# Mutations in a nanobody against a macrophage migration inhibitory factor-like protein

The target was a macrophage migration inhibitory factor-like protein from Enteropneusta.

Target sequence: MPVLTIFTNVSRDKIPSDSITTLTKLLVDLLQKDQKYISIHIRPDEMMGFNGTTDSCAHVTLVCIGKIGLEENKVYSKAIMEWLNTRLGIDATRMYISFISPERENIGYNYTTFAK

Starting nanobody, numbered sequentially along the chain: EVQLVESGGGVVQPGGSLRLSCAASGFSISDYNMYWYRQAAGIERELIASIIHEDYTLYVDSVKGRFTISRDNSENTMYLQMNSLRAEDTGLYYCAARPIGSFLHYTEENYYWGQGTLVTVSS

Backbone model:
């Protein structure tokens, strides 16, 4: 059930039109989860700052049941920040990614939870 | 035609090292996510190491710090360096490939697979 949320002050017209597709493919490669469970949410045009400036920045959350850990997160940070840098022009020192591994009973899907 | 051929398996004592090779033909490994799986007797095949996308590497906990996946695109070959081998590392080792950026349905029809190379860790 991966959910990737990207908050950014980059304007909507600078978000590549294929961003949902390319991020979905990136998450399949990184997490090895079926794409039918992947949800991508990009919020452009946000009032945001980093280091007290309003230059391009991002706050990212990756929620995934399992697959989260120190060594894994280092790989995910590199890959996701590379995507943000090359596609949106955001410097890697102006991003945070939060990694969250919820319990299966705390994620609802298809009229039930993942704790069956 | 696409082929993956593993080599380098053998018998080794605990604490020893082996280097496995996976030679690819019919495609360029630089366009693929590459994987090592192992299968112990009576157990399902398990993914143990990945080299994906822009050469990001991922490992399962049981091999972290002991195994290193790498590739040489000029030789069209992937490697698994296995150090500090343990009896529980005994099994058939398979390489596999899936195109970078493909959608994933967990079935073997979506991968190219090798035939496997046997690793036996015993005194």
């Amino acid at each position: 059930m991966p959910v990737l949320t990207i908050f950014t002050n980059v304007s909507r017209d600078k978000i590549p039109s294929d961003s949902i597709t390319t991020l979905t493919k990136l998450l399949v490669d990184l997490l090895q989860k079926d794409q039918k469970y992947i949800s991508i949410h990009i919020r452009p045009d946000e009032m945001m700052g980093f280091n007290g400036t309003t230059d391009s920045c991002a706050h990212v959350t990756l929620v995934c049941i399992g697959k989260i850990g120190l060594e894994e997160n280092k790989v995910y940070s590199k890959a996701i920040m590379e995507w943000l840098n090359t596609r949106l022009g955001i410097d890697a020192t102006r991003m945070y990614i939060s990694f969250i591994s919820p319990e299966r009973e705390n994620i609802g899907y298809n009229y039930t939870t993942f704790a069956k | 035609e696409v082929q993956l051929v593993e080599s380098g398996g053998g018998v080794v004592q605990p604490g020893g090292s082996l280097r496995l090779s996976c030679a690819a033909s019919g495609f360029s490994i630089s366009d693929y996510n590459m994987y090592w799986y192992r299968q112990a007797a009576g157990i399902e095949r398990e993914l143990i190491a990945s080299i994906i996308h822009e050469d990001y590497t991922l490992y399962v906990d049981s091999v972290k710090g002991r195994f290193t996946i790498s590739r040489d695109n000029s030789e069209n070959t992937m490697y698994l360096q296995m150090n500090s081998l343990r009896a529980e590392d005994t099994g058939l080792y398979y390489c596999a490939a899936r195109p970078i950026g493909s959608f994933l349905h967990y079935t073997e029809e979506n991968y190219y697979w090798g035939q496997g190379t046997l690793v036996t860790v015993s005194s």

Nothing was measured in a laboratory: every structure and every effect below was a computational prediction.

## Step 1: L58V

When L58V was modeled in the nanobody's CDR2, the complex was destabilized, and the starting design remained the current lead. Neither version could be placed reliably on the target, so no contact explained why the shorter, β-branched valine did worse.

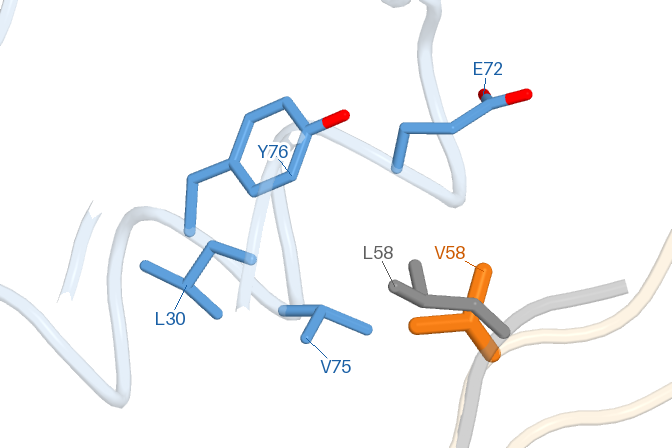
L58V, with the old side chain in gray, the new one in orange and target residues L30, E72, V75 and Y76 in blue. Only one of the repeated predictions is pictured each time, with dashes for its possible hydrogen bonds; the description keeps to bonds found in a majority of the models.

## Step 2: Y56K

Per the model, Y56K probably impaired recognition of the target, and it was dropped. The mutation exchanged an aromatic ring in CDR2 for a flexible, positively charged chain. With the binding geometry uncertain both before and after, the cause could not be traced.

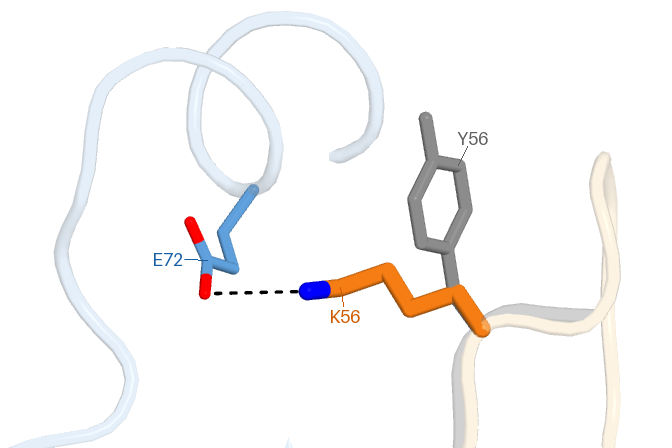
Y56K beside target E72, with the old binder superimposed on the new pose.

## Step 3: Y106Q

Scoring Y106Q suggested better binding, and this variant became the current lead. The nanobody now took a well-defined position, with Q106 in CDR3 making a backbone hydrogen bond to D34 in a target loop. The slimmer, polar glutamine may have fitted beside this charged loop more easily than a tyrosine ring.

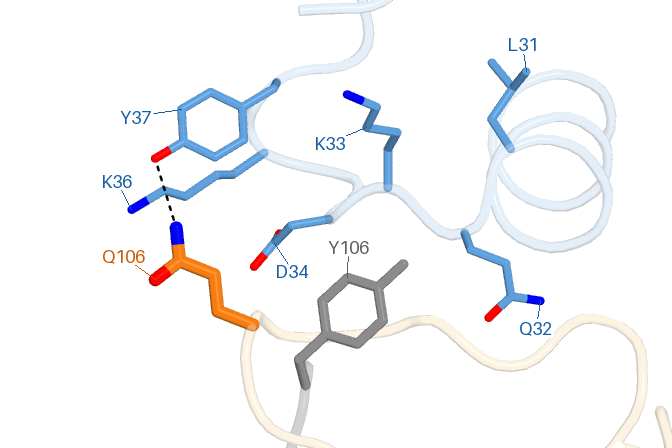
Y106Q with target residues including Q32, K33 and D34.

## Step 4: Y56E

When Y56E was modeled, the complex was severely destabilized, and the mutation was rejected. In the current lead, Y56 lay against the target's helical residues V75, K78 and A79 and hydrogen-bonded to its E82. The variant had no dependable pose. Glutamate probably offered too little nonpolar surface and may have repelled E82. Together with Y56K, this suggested that neither charge could replace the ring.

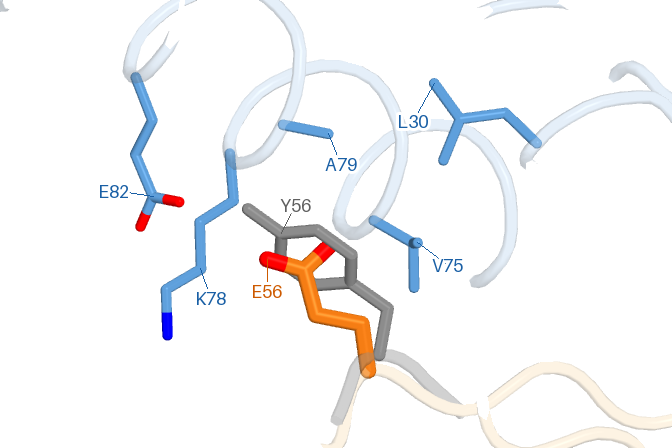
Y56E overlaid on the earlier pose, near target V75, K78, A79 and E82.

## Step 5: H105P

Per the model, H105P probably enhanced recognition, and it was carried forward. H105 in CDR3 had only grazed target D34 and Q35, and proline merely brushed D34. The larger changes lay elsewhere: binder N33 and I52 gained packing against target D29, and binder L58 against target Y76. Meanwhile, binder R98 lost its salt bridge to D29, and binder L104 its packing against target Q32. Proline restricts the backbone, so it may have favored a loop shape that seated the other CDRs better.

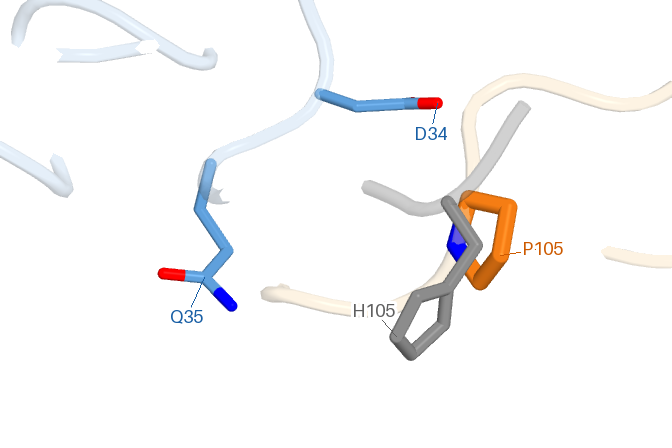
H105P beside target D34 and Q35.

## Step 6: F103T

Scoring F103T pointed to better binding, and the mutation joined the current lead. The phenylalanine in CDR3 had spread across target T24, K25, V28 and Q35, whereas threonine rested against Q35 alone. Packing was also lost between binder I52 and target L30, and between binder H53 and target L26. These losses did not explain the gain, although a small polar residue may have suited the surroundings of K25 and Q35 better than a large hydrophobic ring.

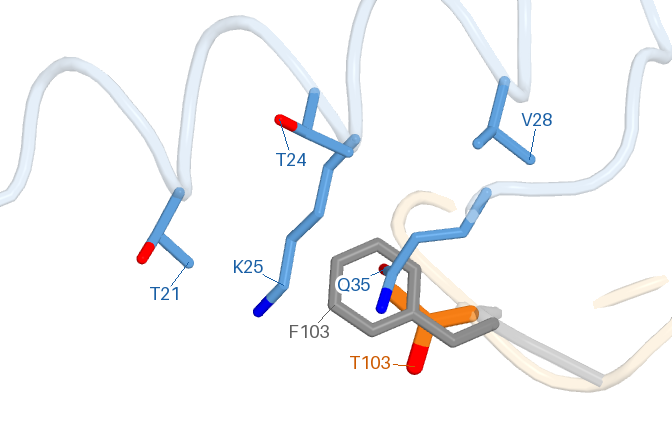
F103T with target T21, T24, K25, V28 and Q35.

## Step 7: Y35L

When Y35L was modeled, the complex was greatly weakened, so tyrosine stayed. Y35 in CDR1 had leaned against Q32 of the target loop, and the leucine variant could not be positioned with confidence. A flat aromatic ring can pack closely against a glutamine side chain, an arrangement that branched leucine perhaps could not reproduce.

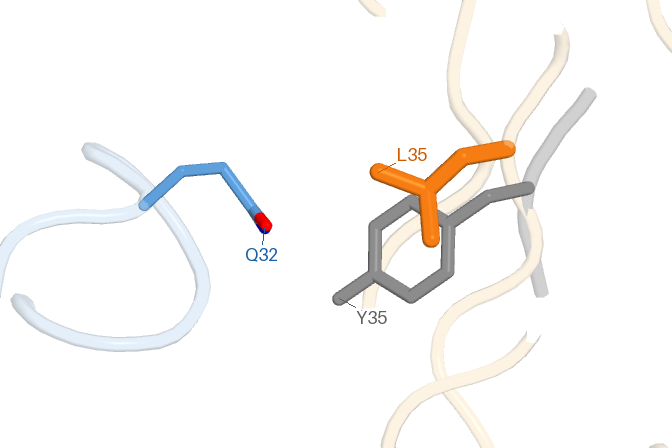
Y35L beside target Q32.

## Step 8: I52L

Per the model, I52L probably impaired recognition severely, and it was discarded. I52 in CDR2 had contacted D29 on a target helix, but with leucine no reliable complex emerged. Because the two residues share the same size and similar hydrophobicity, the result pointed to shape: branching next to the backbone may have mattered for the fit or for supporting CDR2.

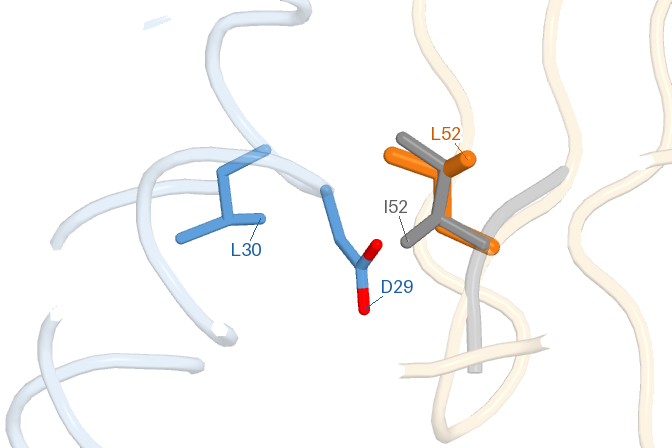
I52L superimposed on the earlier pose, with target D29 and L30.

## Step 9: R98M

Scoring R98M suggested much poorer binding, and arginine was retained. R98 in CDR3 had made only marginal contact with target V28, yet methionine left the nanobody's placement uncertain. The contacts did not account for so large an effect. Arginine may have helped organize CDR3 or supplied a useful positive charge near target D29.

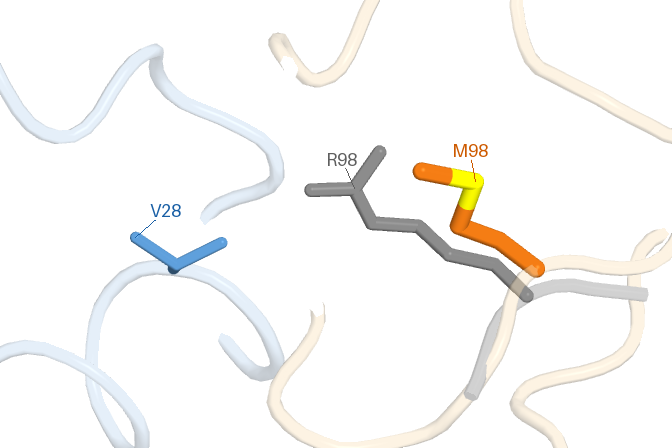
R98M beside target V28.

## Step 10: G101E

When G101E was modeled, the complex was strongly destabilized, and the current lead stood. G101 in CDR3 had formed a backbone hydrogen bond to target D29, whereas the variant had no clear binding geometry. Glycine allows close approach and unusual backbone angles. Glutamate probably interfered with these while bringing a negative charge toward the aspartate.

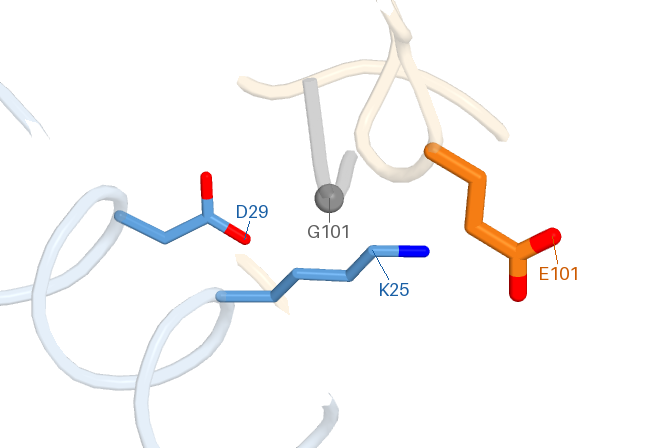
G101E overlaid on the earlier pose, with target K25 and D29.

## Step 11: L58Y

Per the model, L58Y probably caused a large loss of recognition, and it was set aside. L58 in CDR2 had nestled against E72, V75 and Y76 on a target helix. With tyrosine, no trustworthy pose was found. Its rigid ring may have been too bulky for this patch, just as valine in the starting design may have been too short.

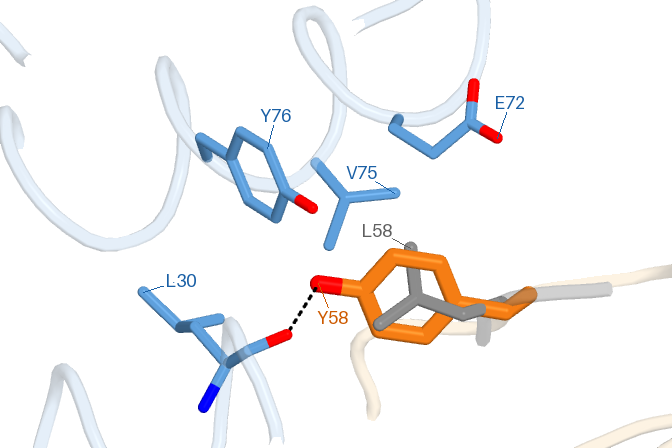
L58Y with target L30, E72, V75 and Y76.

## Step 12: I52K

Scoring I52K indicated far poorer binding, and isoleucine was kept. The packing of I52 against target D29 gave way to an uncertain pose. Although lysine could in principle pair with an aspartate, this result and that of I52L suggested that the position depended on a compact, β-branched shape that a complementary charge could not replace.

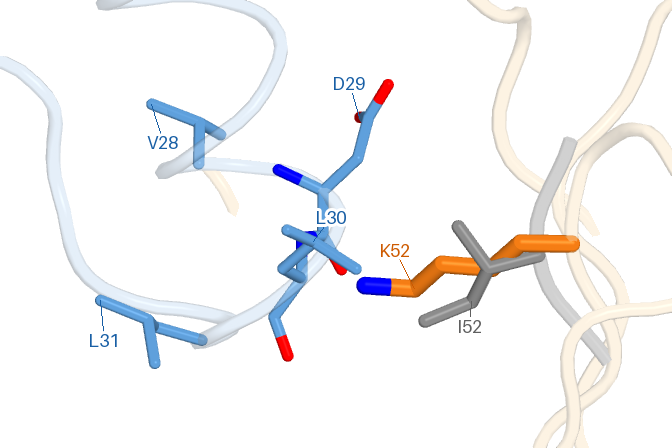
I52K placed on the earlier pose, with target V28, D29, L30 and L31.

## Step 13: H53I/L58M

When H53I/L58M was modeled, the complex was stabilized, and both CDR2 mutations entered the current lead. H53 had packed against target D29 and hydrogen-bonded to it. Isoleucine gave up that bond but contacted both D29 and its neighbor L30. M58 kept leucine's target partners, E72, V75 and Y76.

Elsewhere, binder I52 shifted from D29 to L30, binder N33 lost its packing against D29, and binder Y56 lost its hydrogen bond to target E82. Better hydrophobic coverage of L30 may have outweighed these losses, but neither mutation was tested alone, so neither could be given the credit.

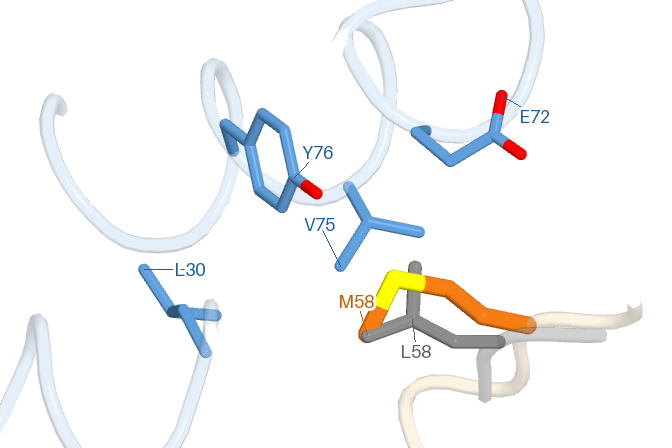
L58M with target L30, E72, V75 and Y76.

## Step 14: I52P/I53L

Per the model, I52P/I53L probably damaged recognition badly, and the pair was rejected. Both isoleucines had covered target L30, with I53 also touching D29, and the variant could not be placed reliably. Proline may have distorted the CDR2 backbone, or leucine may have fitted less well, but their effects could not be separated.

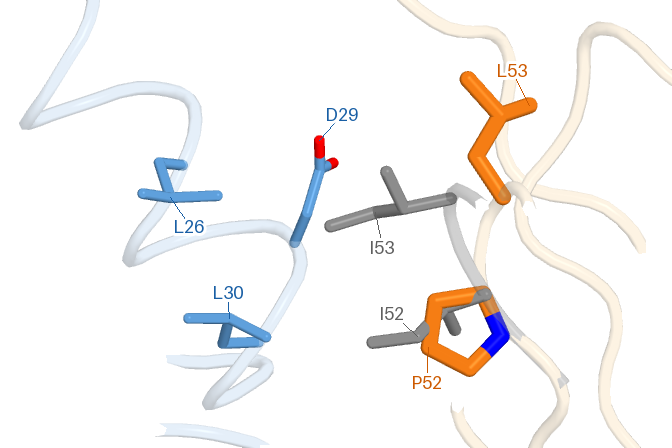
I52P/I53L overlaid on the earlier pose, with target L26, D29 and L30.

## Step 15: Y35Q/Y56W

Scoring Y35Q/Y56W suggested much weaker binding, so both tyrosines remained. Binder Y35 had rested against target Q32, and binder Y56 against target V75, K78 and A79. The double variant lacked a well-defined pose. Glutamine removed a ring at one site while tryptophan enlarged the ring at the other, and either or both could have spoiled the fit.

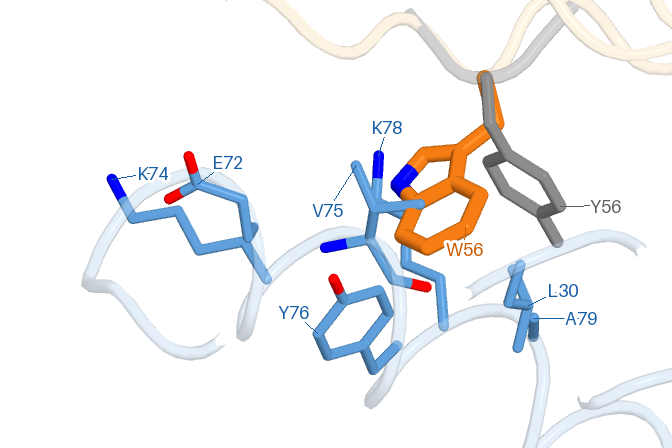
Y56W superimposed on the earlier pose, with target residues including V75, K78 and A79.

## Step 16: N33H/I53K

When N33H/I53K was modeled, the complex was severely destabilized, and neither mutation was kept. N33 in CDR1 had hydrogen-bonded to target D29, and I53 in CDR2 had contacted target D29 and L30. No contacts could be confidently assigned afterward. The larger histidine may have disrupted the hydrogen bond, and lysine may have placed a charge against L30, though their separate contributions were unknown.

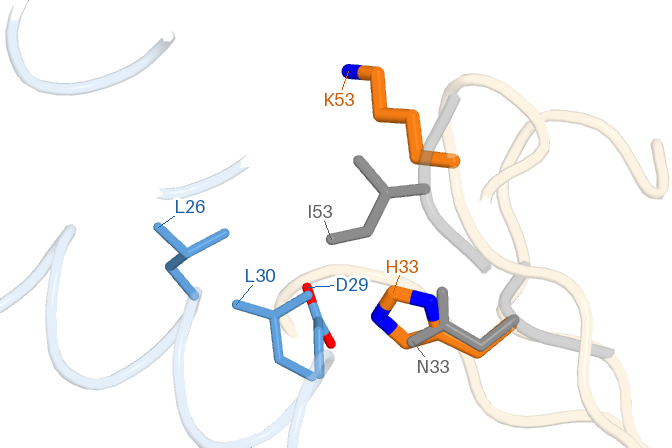
N33H/I53K placed on the earlier pose, with target L26, D29 and L30.

## The final design: H53I/L58M/F103T/H105P/Y106Q

The best design in the series was the one from step 13. It had a confidently modeled interface and was predicted to bind far better than the starting nanobody.

Final sequence: EVQLVESGGGVVQPGGSLRLSCAASGFSISDYNMYWYRQAAGIERELIASIIIEDYTMYVDSVKGRFTISRDNSENTMYLQMNSLRAEDTGLYYCAARPIGSTLPQTEENYYWGQGTLVTVSS

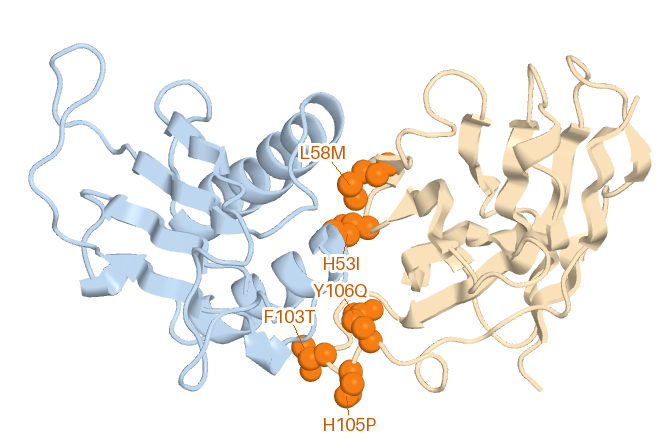
The whole final complex, with the target in pale blue, the binder in pale orange and the side chains that differ from the start as orange spheres.

## What this target wants from a binder

At the target helix bearing D29 and L30, the predictions favored small hydrogen-bonding partners for the aspartate, supplied by binder N33 and the backbone of G101, and β-branched hydrophobic cover for the leucine, supplied by I52 and I53. Along the target's helical stretch from E72 to A79, they favored tyrosine at binder position 56 and methionine or leucine at 58. Framework K64 added a salt bridge to target E72, although framework D61 placed a like charge nearby, and neither position was varied.

Across target Q32 to Q35, the preferred contacts were aromatic or polar. Binder Y35 lay against Q32, while binder Y37 and Y111 hydrogen-bonded to it. In CDR3, T103 hydrogen-bonded to target Q35 and Q106 made a backbone hydrogen bond to target D34. Both were preferred to the aromatic residues they replaced. Proline at 105 and arginine at 98 were also favored, despite little direct contact.

The predictions argued against charged replacements at binder positions 52, 56 and 101, against valine or tyrosine at 58, and against leucine at 35 or 52. They favored side chains of the particular shape each site accommodated, since even a seemingly conservative exchange could be costly.